# Antibody Fv Against LptC: The Changes, Trial by Trial

The target is the LPS export ABC transporter periplasmic protein LptC from Rhodospirillales, possibly one domain of it.

Target sequence: MLTTRSIRPGWFGVVVLCLIAATTSGCQTTGTVPPSPAPATVYSGYFIWDSERPHGDAALQCIQLVFTDRETLQDGRLRLTGVSRYITGPDNEINFVDTELIYDPLKHSFELWERNATSDNFVADGRFKGQFKPDALFLNGVWASDSGGESGRLTLRKGADAPCTMAADV

Starting VH and VL, each numbered sequentially from its first residue: VH: EVQLVESGGGLVQPGRSLKLSCLASGSLEDLFYAKWIRQAPGKGLEWVASIFVFGDVTYYADTVKGRFTISRDNARNTLYLQMTSLRSEDTALYYCAATPFGTGPNPKSFWGPGTVVTVSS VL: EIVLTQSPTTMAASPGEKVTLNCLASSSVSYVTWYQQKSGASPKLWIYGTSNLASGVPNRFSGSGSGTSYSLAISSMEAEDVATYYCLHGYNFRRYTFGAGTKLELK

This is the structural model for those sequences.
């Protein structure tokens, strides 16, 4: 029986050129591989601090990021806004933080800022830089504090299921 | 379910090199991290190296750091362990193990059957 | 580096007996993982996060502990429980330390 496997488009550009004459709005796709999709609405995964944490725990934090709005900027970049949910610490404290992401569709790169965390102990004095790849399946980046003293790594996968149920390092 | 199959083990002399492979039945991008674990004959389990989904974050046991390199090739669904400057104490059954991104509330750990490396004069 | 010391090295139990396997860490950790390995087979995830049973693990198994002292218990030994059990601690994916294992045998 045939298995339904998705074909993963590569970075072979597919240029859709629309030349408008009179009422014609037809476009012709000439490539064999479609362009990479835009970022999805929900990403889930984790953040890991680069420095070892005291007592060997809480270095990994579970994250679900939901983009609630998006707009195309004048230069063609996308501005995505939403909310991230963090599960932190040994007591599984839940923090929400407002998230703004600027996405460059040509490089598939992003910068992401966090604001208005619900907990005073949430570290948000920095930004993420990274990429959506491949095919916007992953949001992968590095966080660096504005002071330059701390950093960490972000790995989110498209979808609502966070790997944080695996925080016990199996 | 993900199946993992190691290959590339064998008998080698001390100081030589060997490259192990671990073929996954599904997409490697579904595996949030993977590990090589070894077990010397009649001994316990020892962690060797780990690699995250993008291959840009890796960790090594002190006993192999500088001699072994873990890597991945997503297009071939294969993890690798490049071993150099092999020593007799590297003799072991080498397991590939991996943990997928979330598939529900319970973590999973998939293991291959292992491949034997013997380092002997 | 943290050392995990498992005791006893070998234990025998009759069917129906309660079994307790110990894992002592050289300094405080906040969780321990347990693997079961039967002779000639690959290890299987058994208990994660100190006390959570992996999928398919019988309810006669339990895990407990905190700080430096952790244990795996079997409320009533069965023949299929014959295996070597390893405790493990990972520093949030940064490195992994196994105990030397406890071999559980049928008396």
């Amino acid at each position: 029986m045939l298995t339904t496997r998705s074909i993963r488009p590569g970075w072979f550009g597919v240029v859709v050129l629309c030349l408008i004459a009179a009422t014609t709005s037809g476009c012709q796709t000439t490539g064999t591989v479609p362009p990479s999709p835009a970022p999805a609405t929900v990403y889930s995964g984790y953040f890991i601090w680069d420095s070892e944490r005291p007592h060997g725990d809480a270095a990994l934090q579970c994250i679900q990021l939901v983009f609630t709005d998006r707009e195309t900027l004048q230069d063609g970049r996308l501005r995505l806004t939403g909310v991230s949910r963090y599960i932190t610490g040994p007591d599984n404290e839940i923090n929400f933080v407002d998230t703004e992401l600027i996405y460059d569709p040509l490089k598939h790169s992003f910068e992401l800022w966090e604001r208005n965390a619900t907990s005073d102990n949430f570290v948000a004095d920095g930004r993420f830089k990274g990429q959506f790849k491949p095919d916007a399946l992953f949001l992968n980046g590095v966080w660096a504090s504005d002071s330059g003293g701390e950093s960490g790594r972000l790995t989110l996968r498209k979808g609502a299921d966070a790997p944080c149920t695996m925080a016990a390092d199996v | 379910e993900v199946q993992l199959v190691e290959s590339g083990g064998g008998l080698v002399q001390p100081g030589r090199s060997l490259k192990l492979s671990c073929l996954a039945s599904g997409s490697l991008e579904d595996l949030f991290y993977a590990k090589w674990i070894r077990q010397a004959p009649g001994k316990g389990l020892e962690w060797v190296a780990s690699i995250f989904v993008f291959g840009d974050v890796t960790y090594y046991a002190d006993t192999v750091k500088g001699r072994f390199t873990i890597s991945r090739d997503n297009a071939r669904n294969t993890l690798y362990l490049q071993m150099t400057s092999l020593r007799s104490e590297d003799t072991a059954l080498y397991y590939c193990a991996a943990t997928p991104f979330g598939t529900g509330p319970n973590p999973k750990s998939f293991w291959g059957p292992g491949t034997v490396v013997t380092v002997s004069s | 580096e943290i050392v995990l010391t498992q005791s006893p090295t070998t234990m025998a139990a009759s069917p129906g007996e309660k079994v307790t396997l110990n894992c002592l860490a050289s300094s405080s950790v906040s969780y321990v993982t347990w693997y079961q390995q039967k002779s000639g087979a690959s290890p299987k995830l058994w208990i994660y996060g100190t006390s959570n049973l992996a999928s398919g693990v019988p309810n006669r198994f339990s895990g407990s502990g905190s700080g430096t002292s952790y244990s795996l218990a079997i409320s009533s030994m069965e023949a299929e429980d014959v295996a070597t059990y390893y405790c493990l601690h990972g520093y949030n994916f940064r490195r992994y330390t196994f105990g030397a294992g406890t071999k559980l045998e049928l008396k």

Structures and outcomes alike are computed, not measured: a model judges each variant by its predicted interface with the target.

## Trial 1: VH Lys35 to Arg, VH Phe54 to Tyr, VL Arg94 to Tyr

Computed for VH Lys35 to Arg, VH Phe54 to Tyr and VL Arg94 to Tyr together: weaker binding to the target. The parent sequence stays as it is. There, Lys35 in CDR-H1 hydrogen-bonds to the backbone of the target's Val170, Phe54 in CDR-H2 packs against Lys133, Phe138 and Asn140, and Arg94 in CDR-L3 hydrogen-bonds to the backbone of Trp49. The model finds no reliable placement for the variant, so the contacts cannot say which change costs most.

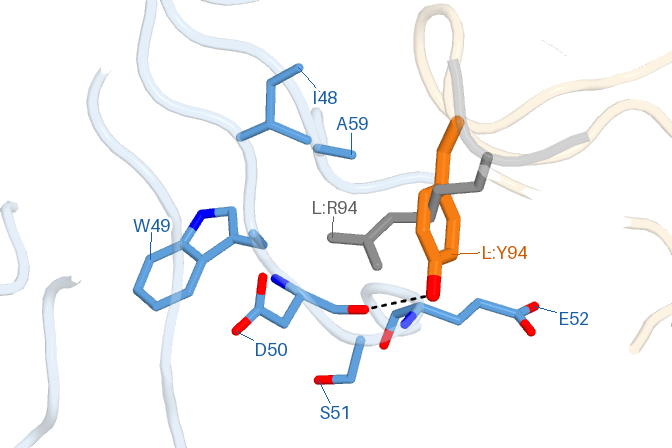
Close-up of VL Arg94 to Tyr, old side chain gray and new one orange, with target residues including Trp49 and Glu52 in blue. Throughout, dashed lines are the polar contacts of just the one model drawn; the text goes by what most predictions agree on, which may be fewer bonds.

## Trial 2: VH Tyr33 to Glu, VL Tyr48 to Lys, VL Tyr96 to His

VH Tyr33 to Glu, VL Tyr48 to Lys and VL Tyr96 to His are, as a set, a large predicted loss for binding, and the parent sequence is kept. In it, Tyr33 in CDR-H1 hydrogen-bonds to the backbone of the target's Val170. Tyr48, in the VL framework, lies lightly against Thr165 and Val170, and Tyr96 in CDR-L3 packs on Asp169. The variant's own pose is too uncertain to read. One inference is that Lys48 brings charge to a largely nonpolar spot, but the three effects cannot be separated.

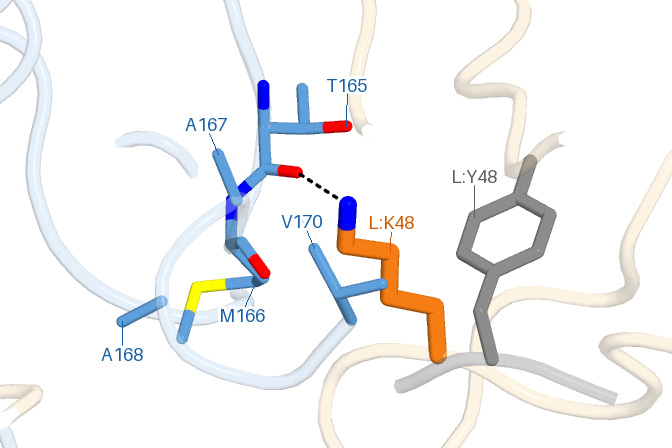
Close-up of VL Tyr48 to Lys, with target residues including Thr165, Ala167 and Val170.

## Trial 3: VH Ser27 to Gly, VH Pro107 to Ala, VL Thr33 to Arg

After VH Ser27 to Gly, VH Pro107 to Ala and VL Thr33 to Arg, the binder likely binds much more loosely. We go on with the parent sequence. Ser27 in CDR-H1 has no steady contact to lose, whereas Pro107 in CDR-H3 and Thr33 in CDR-L1 both pack on the target's Val170. Arg33 is far bulkier than Thr and charged, which may disturb that nonpolar contact. This is only an inference, since the model cannot place the variant with confidence.

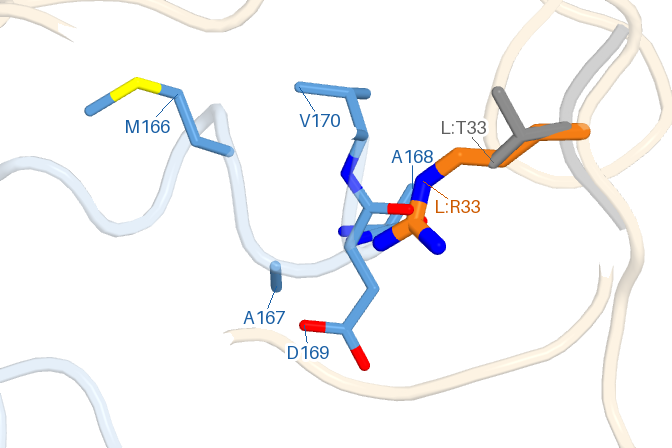
Close-up of VL Thr33 to Arg, the variant laid onto the earlier design's pose, with target residues including Ala168 and Val170.

## Trial 4: VH Gly102 to Arg

For the binder in complex with the target, the VH Gly102 to Arg variant is predicted to be an affinity-neutral change, so the parent sequence stands. Gly102, in CDR-H3, only grazes the target's Asp161 and Ala162. Arg102 packs on Ala162 but also comes near Arg157, a like charge. Perhaps the new packing and the repulsion roughly cancel. Elsewhere, VL Arg94 gains packing on Glu52.

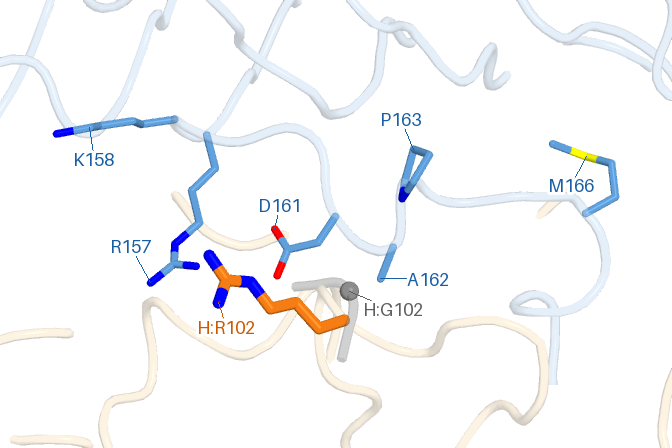
Close-up of VH Gly102 to Arg, with target residues including Arg157, Asp161 and Ala162.

## Trial 5: VH Phe101 to Trp

When VH Phe101 to Trp is introduced, the complex with the target is predicted to be tighter, and this variant becomes the parent sequence. Phe101, in CDR-H3, packs on the target's Phe138, Thr155, Arg157 and Pro163. Trp101 keeps Phe138, Arg157 and Pro163, gives up Thr155 and picks up Gly45. VH Phe32 also gains packing on Cys164. The likely reason is the larger aromatic surface of Trp.

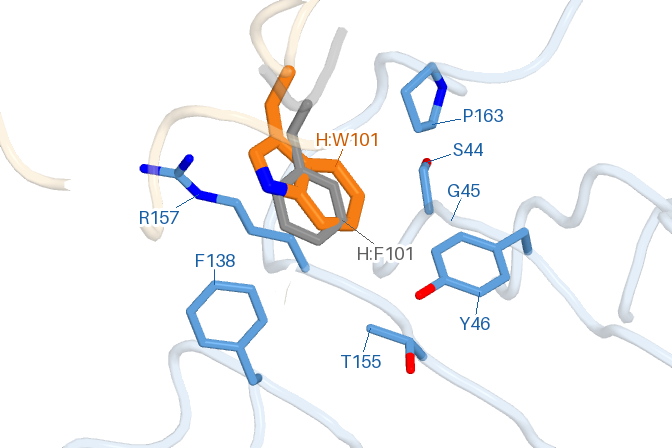
Close-up of VH Phe101 to Trp, with target residues including Gly45, Phe138, Arg157 and Pro163.

## Trial 6: VH Phe32 to Thr, VH Thr103 to Ile, VL Gly49 to Tyr

Should VH Phe32 to Thr, VH Thr103 to Ile and VL Gly49 to Tyr be made, recognition of the target is expected to deteriorate badly. The parent sequence remains. Its Phe32, in CDR-H1, packs on the target's Tyr46, Pro163 and Cys164. Thr103 in CDR-H3 is only loosely near Asp161, and Gly49 in CDR-L2 has no steady contact. Thr32 is smaller and lacks the aromatic ring, so lost packing there is a plausible cause. The variant has no trustworthy pose to confirm it.

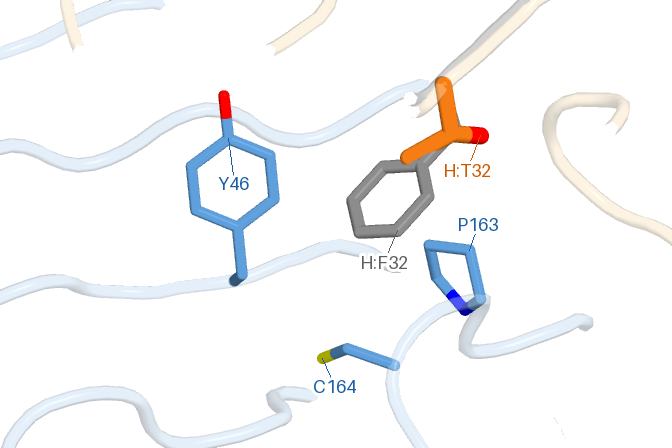
Close-up of VH Phe32 to Thr, the variant laid onto the earlier design's pose, with target residues Tyr46, Pro163 and Cys164.

## Trial 7: VL Tyr31 to Phe

Computed for VL Tyr31 to Phe: essentially unaltered binding to the target. The parent sequence is retained. Tyr31, in CDR-L1, packs on the target's Met166 and Asp169 and hydrogen-bonds to Asp169. Phe31 cannot make that hydrogen bond, but it still packs on Asp169 and adds Ala167. The inference is that the aromatic ring matters more here than the hydroxyl.

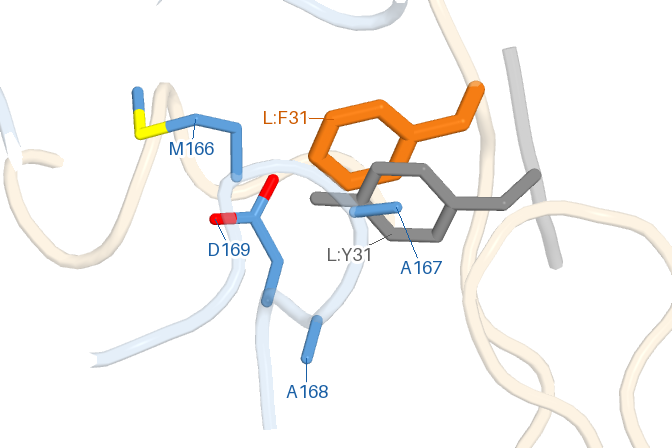
Close-up of VL Tyr31 to Phe, with target residues including Met166, Ala167 and Asp169.

## Trial 8: VH Tyr59 to Glu

VH Tyr59 to Glu is a predicted loss for binding, and the parent sequence does not change. Tyr59, in CDR-H2, makes slight contact with the target's Ile48 and Glu52. Glu59 makes no steady contact, and VH Phe32 loses its packing on Cys164. A negative charge in the neighborhood of Glu52 is probably unwelcome.

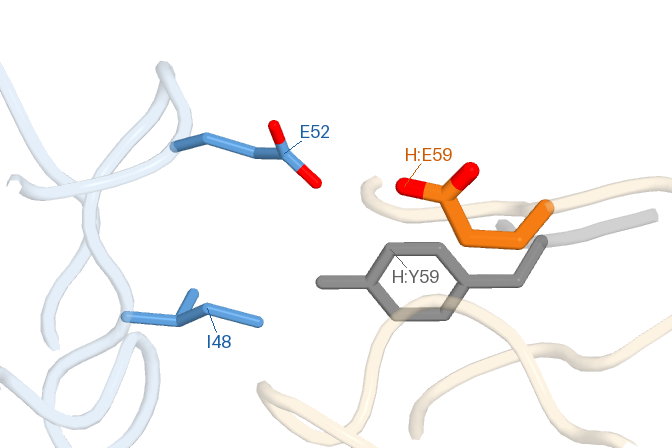
Close-up of VH Tyr59 to Glu, with target residues Ile48 and Glu52.

## Trial 9: VL Tyr48 to Glu

After VL Tyr48 to Glu, the binder likely binds far more loosely, so the parent sequence holds. Here this framework Tyr packs on the target's Ala167. Glu48 sits against Ala168 and Val170 instead, and the whole pose shifts. VL Thr33 loses its packing on Val170, and VL Tyr35 loses its hydrogen bond to that residue's backbone. New contacts from VH Trp101 to Tyr46 and VL Asn92 to Ala58 do not make up for this. A charged side chain seems a poor match for such nonpolar neighbors.

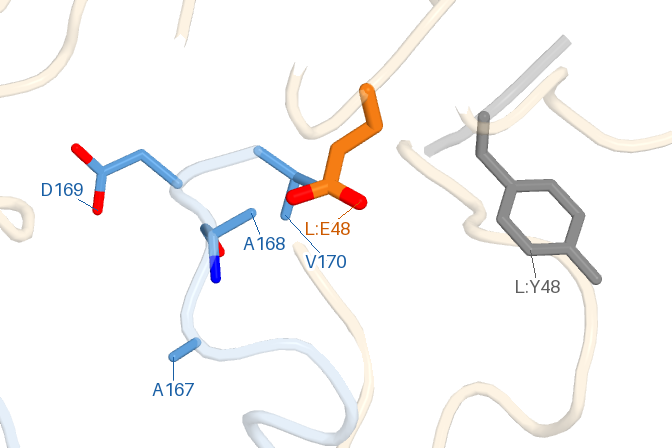
Close-up of VL Tyr48 to Glu, with target residues including Ala167, Ala168 and Val170.

## Trial 10: VH Asp56 to Glu, VH Pro107 to Val, VL Tyr96 to Phe

For the binder in complex with the target, the VH Asp56 to Glu, VH Pro107 to Val and VL Tyr96 to Phe variant is predicted to be an affinity-enhancing change. It becomes the new parent sequence. In CDR-H2, Asp56 hydrogen-bonds to the target's Thr155, and its backbone bonds to Arg153. Glu56 keeps Thr155, adds a hydrogen bond to Tyr46, and packs on Tyr46 and Arg153. In CDR-H3, Val107 still packs on Ala168 and Val170 but leaves Ala167. In CDR-L3, Phe96 loses a hydrogen bond to Asp169, still packs there, and adds Val170. The longer acid may help by reaching more of the target, but the gain belongs to the set.

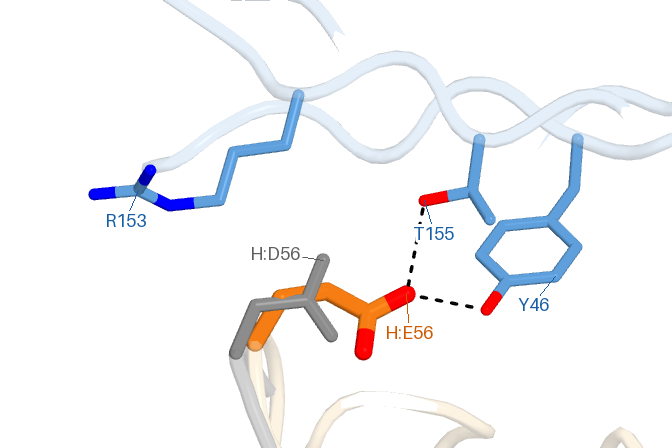
Close-up of VH Asp56 to Glu, with target residues Tyr46, Arg153 and Thr155.

## Trial 11: VH Asp30 to Tyr, VH Tyr59 to Glu, VL Ser30 to Arg

When VH Asp30 to Tyr, VH Tyr59 to Glu and VL Ser30 to Arg are introduced, the complex with the target is predicted to be much weaker. The parent sequence carries on. In CDR-H1, Asp30 forms a salt bridge with the target's Arg157, which uncharged Tyr cannot replace. Glu59 now lies near Glu52, a like charge, and this change also loses when tried alone. In CDR-L1, Arg30 packs on Pro90 just as Ser30 does. The shares of the loss remain unresolved.

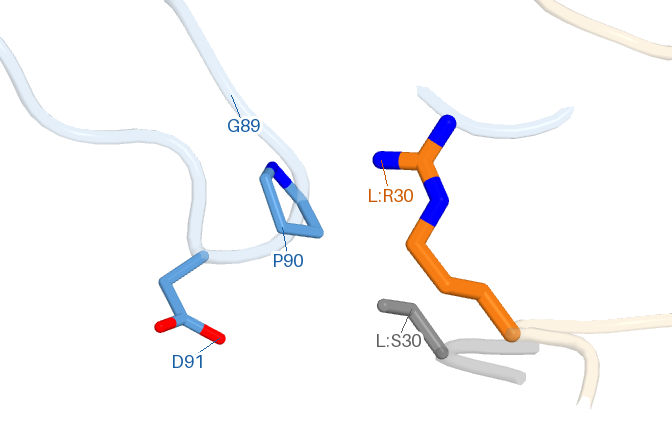
Close-up of VL Ser30 to Arg, with target residues Gly89, Pro90 and Asp91.

## Trial 12: VL Tyr48 to Phe

Should VL Tyr48 to Phe be made, recognition of the target is expected to continue about unaltered, and the parent sequence is kept. Tyr48 and Phe48 both rest lightly near the target's Ala167 and Val170. The backbone of VL Tyr91 gains a hydrogen bond to Asp169, with no clear predicted benefit. The hydroxyl at position 48 appears dispensable.

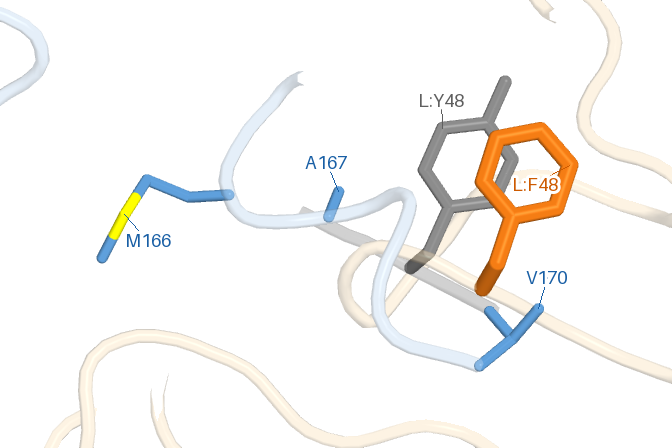
Close-up of VL Tyr48 to Phe, with target residues Met166, Ala167 and Val170.

## Trial 13: VH Phe32 to Leu, VL Tyr31 to Arg, VL Asn92 to Val

Computed for VH Phe32 to Leu, VL Tyr31 to Arg and VL Asn92 to Val together: far weaker binding to the target. The parent sequence stays. Leu32 keeps packing on the target's Tyr46 but loses Pro163. Arg31 gains salt bridges with Asp57 and Asp169. In CDR-L3, Asn92 hydrogen-bonds to the backbones of Asp57 and Leu60, and its own backbone bonds to Asp169. Val92 has none of these bonds, only packing on Ile48 and Leu60. The pose shifts too. Val's nonpolar side chain cannot hydrogen-bond, a likely part of the cost, though the trial does not isolate it.

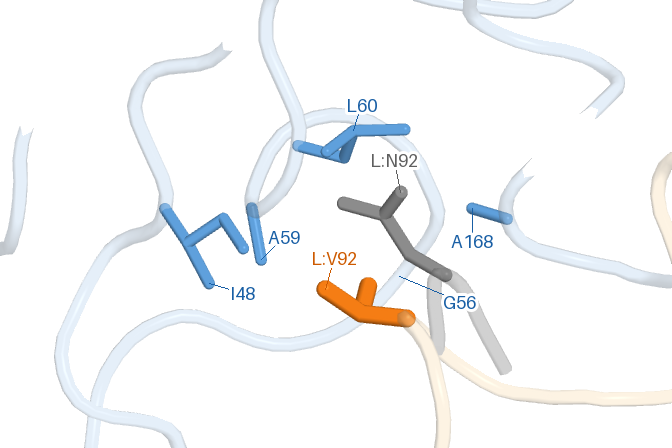
Close-up of VL Asn92 to Val, the old binder laid onto the new pose, with target residues including Ile48, Ala59 and Leu60.

## Trial 14: VH Phe54 to Asn

VH Phe54 to Asn is a large predicted loss for binding, and the parent sequence is unchanged. Phe54 packs on the target's Lys133, Phe138, Asn140 and Thr155. Asn54 only brushes Tyr46 and Thr155, and neighboring VH Glu56 loses its contacts with Tyr46 and Arg153. Asn is smaller and polar, so it probably cannot replace the aromatic packing.

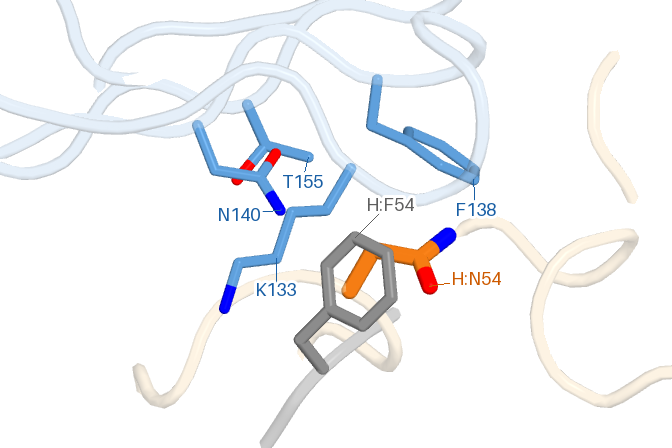
Close-up of VH Phe54 to Asn, with target residues Lys133, Phe138, Asn140 and Thr155.

## The Final Sequence

The best design overall is the parent sequence from trial 10, carrying VH Phe101 to Trp, VH Asp56 to Glu, VH Pro107 to Val and VL Tyr96 to Phe. It is predicted to bind far better than the start.

Final VH and VL: VH: EVQLVESGGGLVQPGRSLKLSCLASGSLEDLFYAKWIRQAPGKGLEWVASIFVFGEVTYYADTVKGRFTISRDNARNTLYLQMTSLRSEDTALYYCAATPWGTGPNVKSFWGPGTVVTVSS VL: EIVLTQSPTTMAASPGEKVTLNCLASSSVSYVTWYQQKSGASPKLWIYGTSNLASGVPNRFSGSGSGTSYSLAISSMEAEDVATYYCLHGYNFRRFTFGAGTKLELK

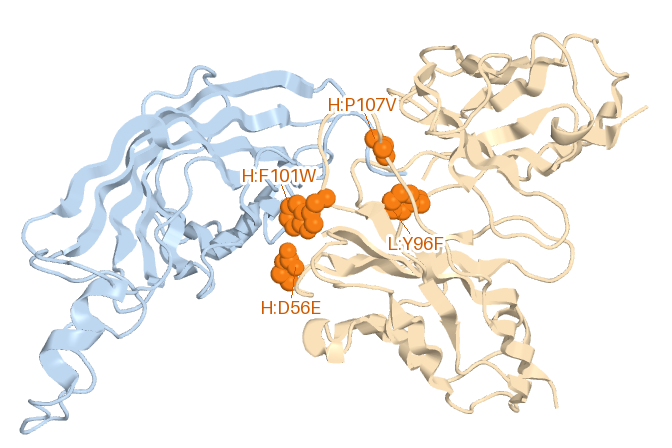
The whole final complex, target pale blue and binder pale orange, with the side chains that differ from the start as orange spheres.

## What This Target Wants From a Binder

The predictions favor large aromatic side chains on the VH side: Trp at 101 and Phe at 54, both packing on the target's Phe138. Phe at VH 32 looks worth keeping, although Thr and Leu were tried there only alongside other changes. At VH 56, Glu reaches Tyr46, Arg153 and Thr155, but its benefit is not separated from Val107 and VL Phe96.

Near the target's Ala167 to Val170, the predictions favor an aromatic at VL 48 and VL 31, where Tyr and Phe serve about equally. Glu at VL 48 is best avoided, and Lys is suspect. Asn at VL 92 deserves protection for its hydrogen bonds, with the same doubt about grouped changes.

Charge needs matching. Asp at VH 30 pairs with the target's Arg157 and is probably best kept, while Glu at VH 59, near Glu52, is best avoided.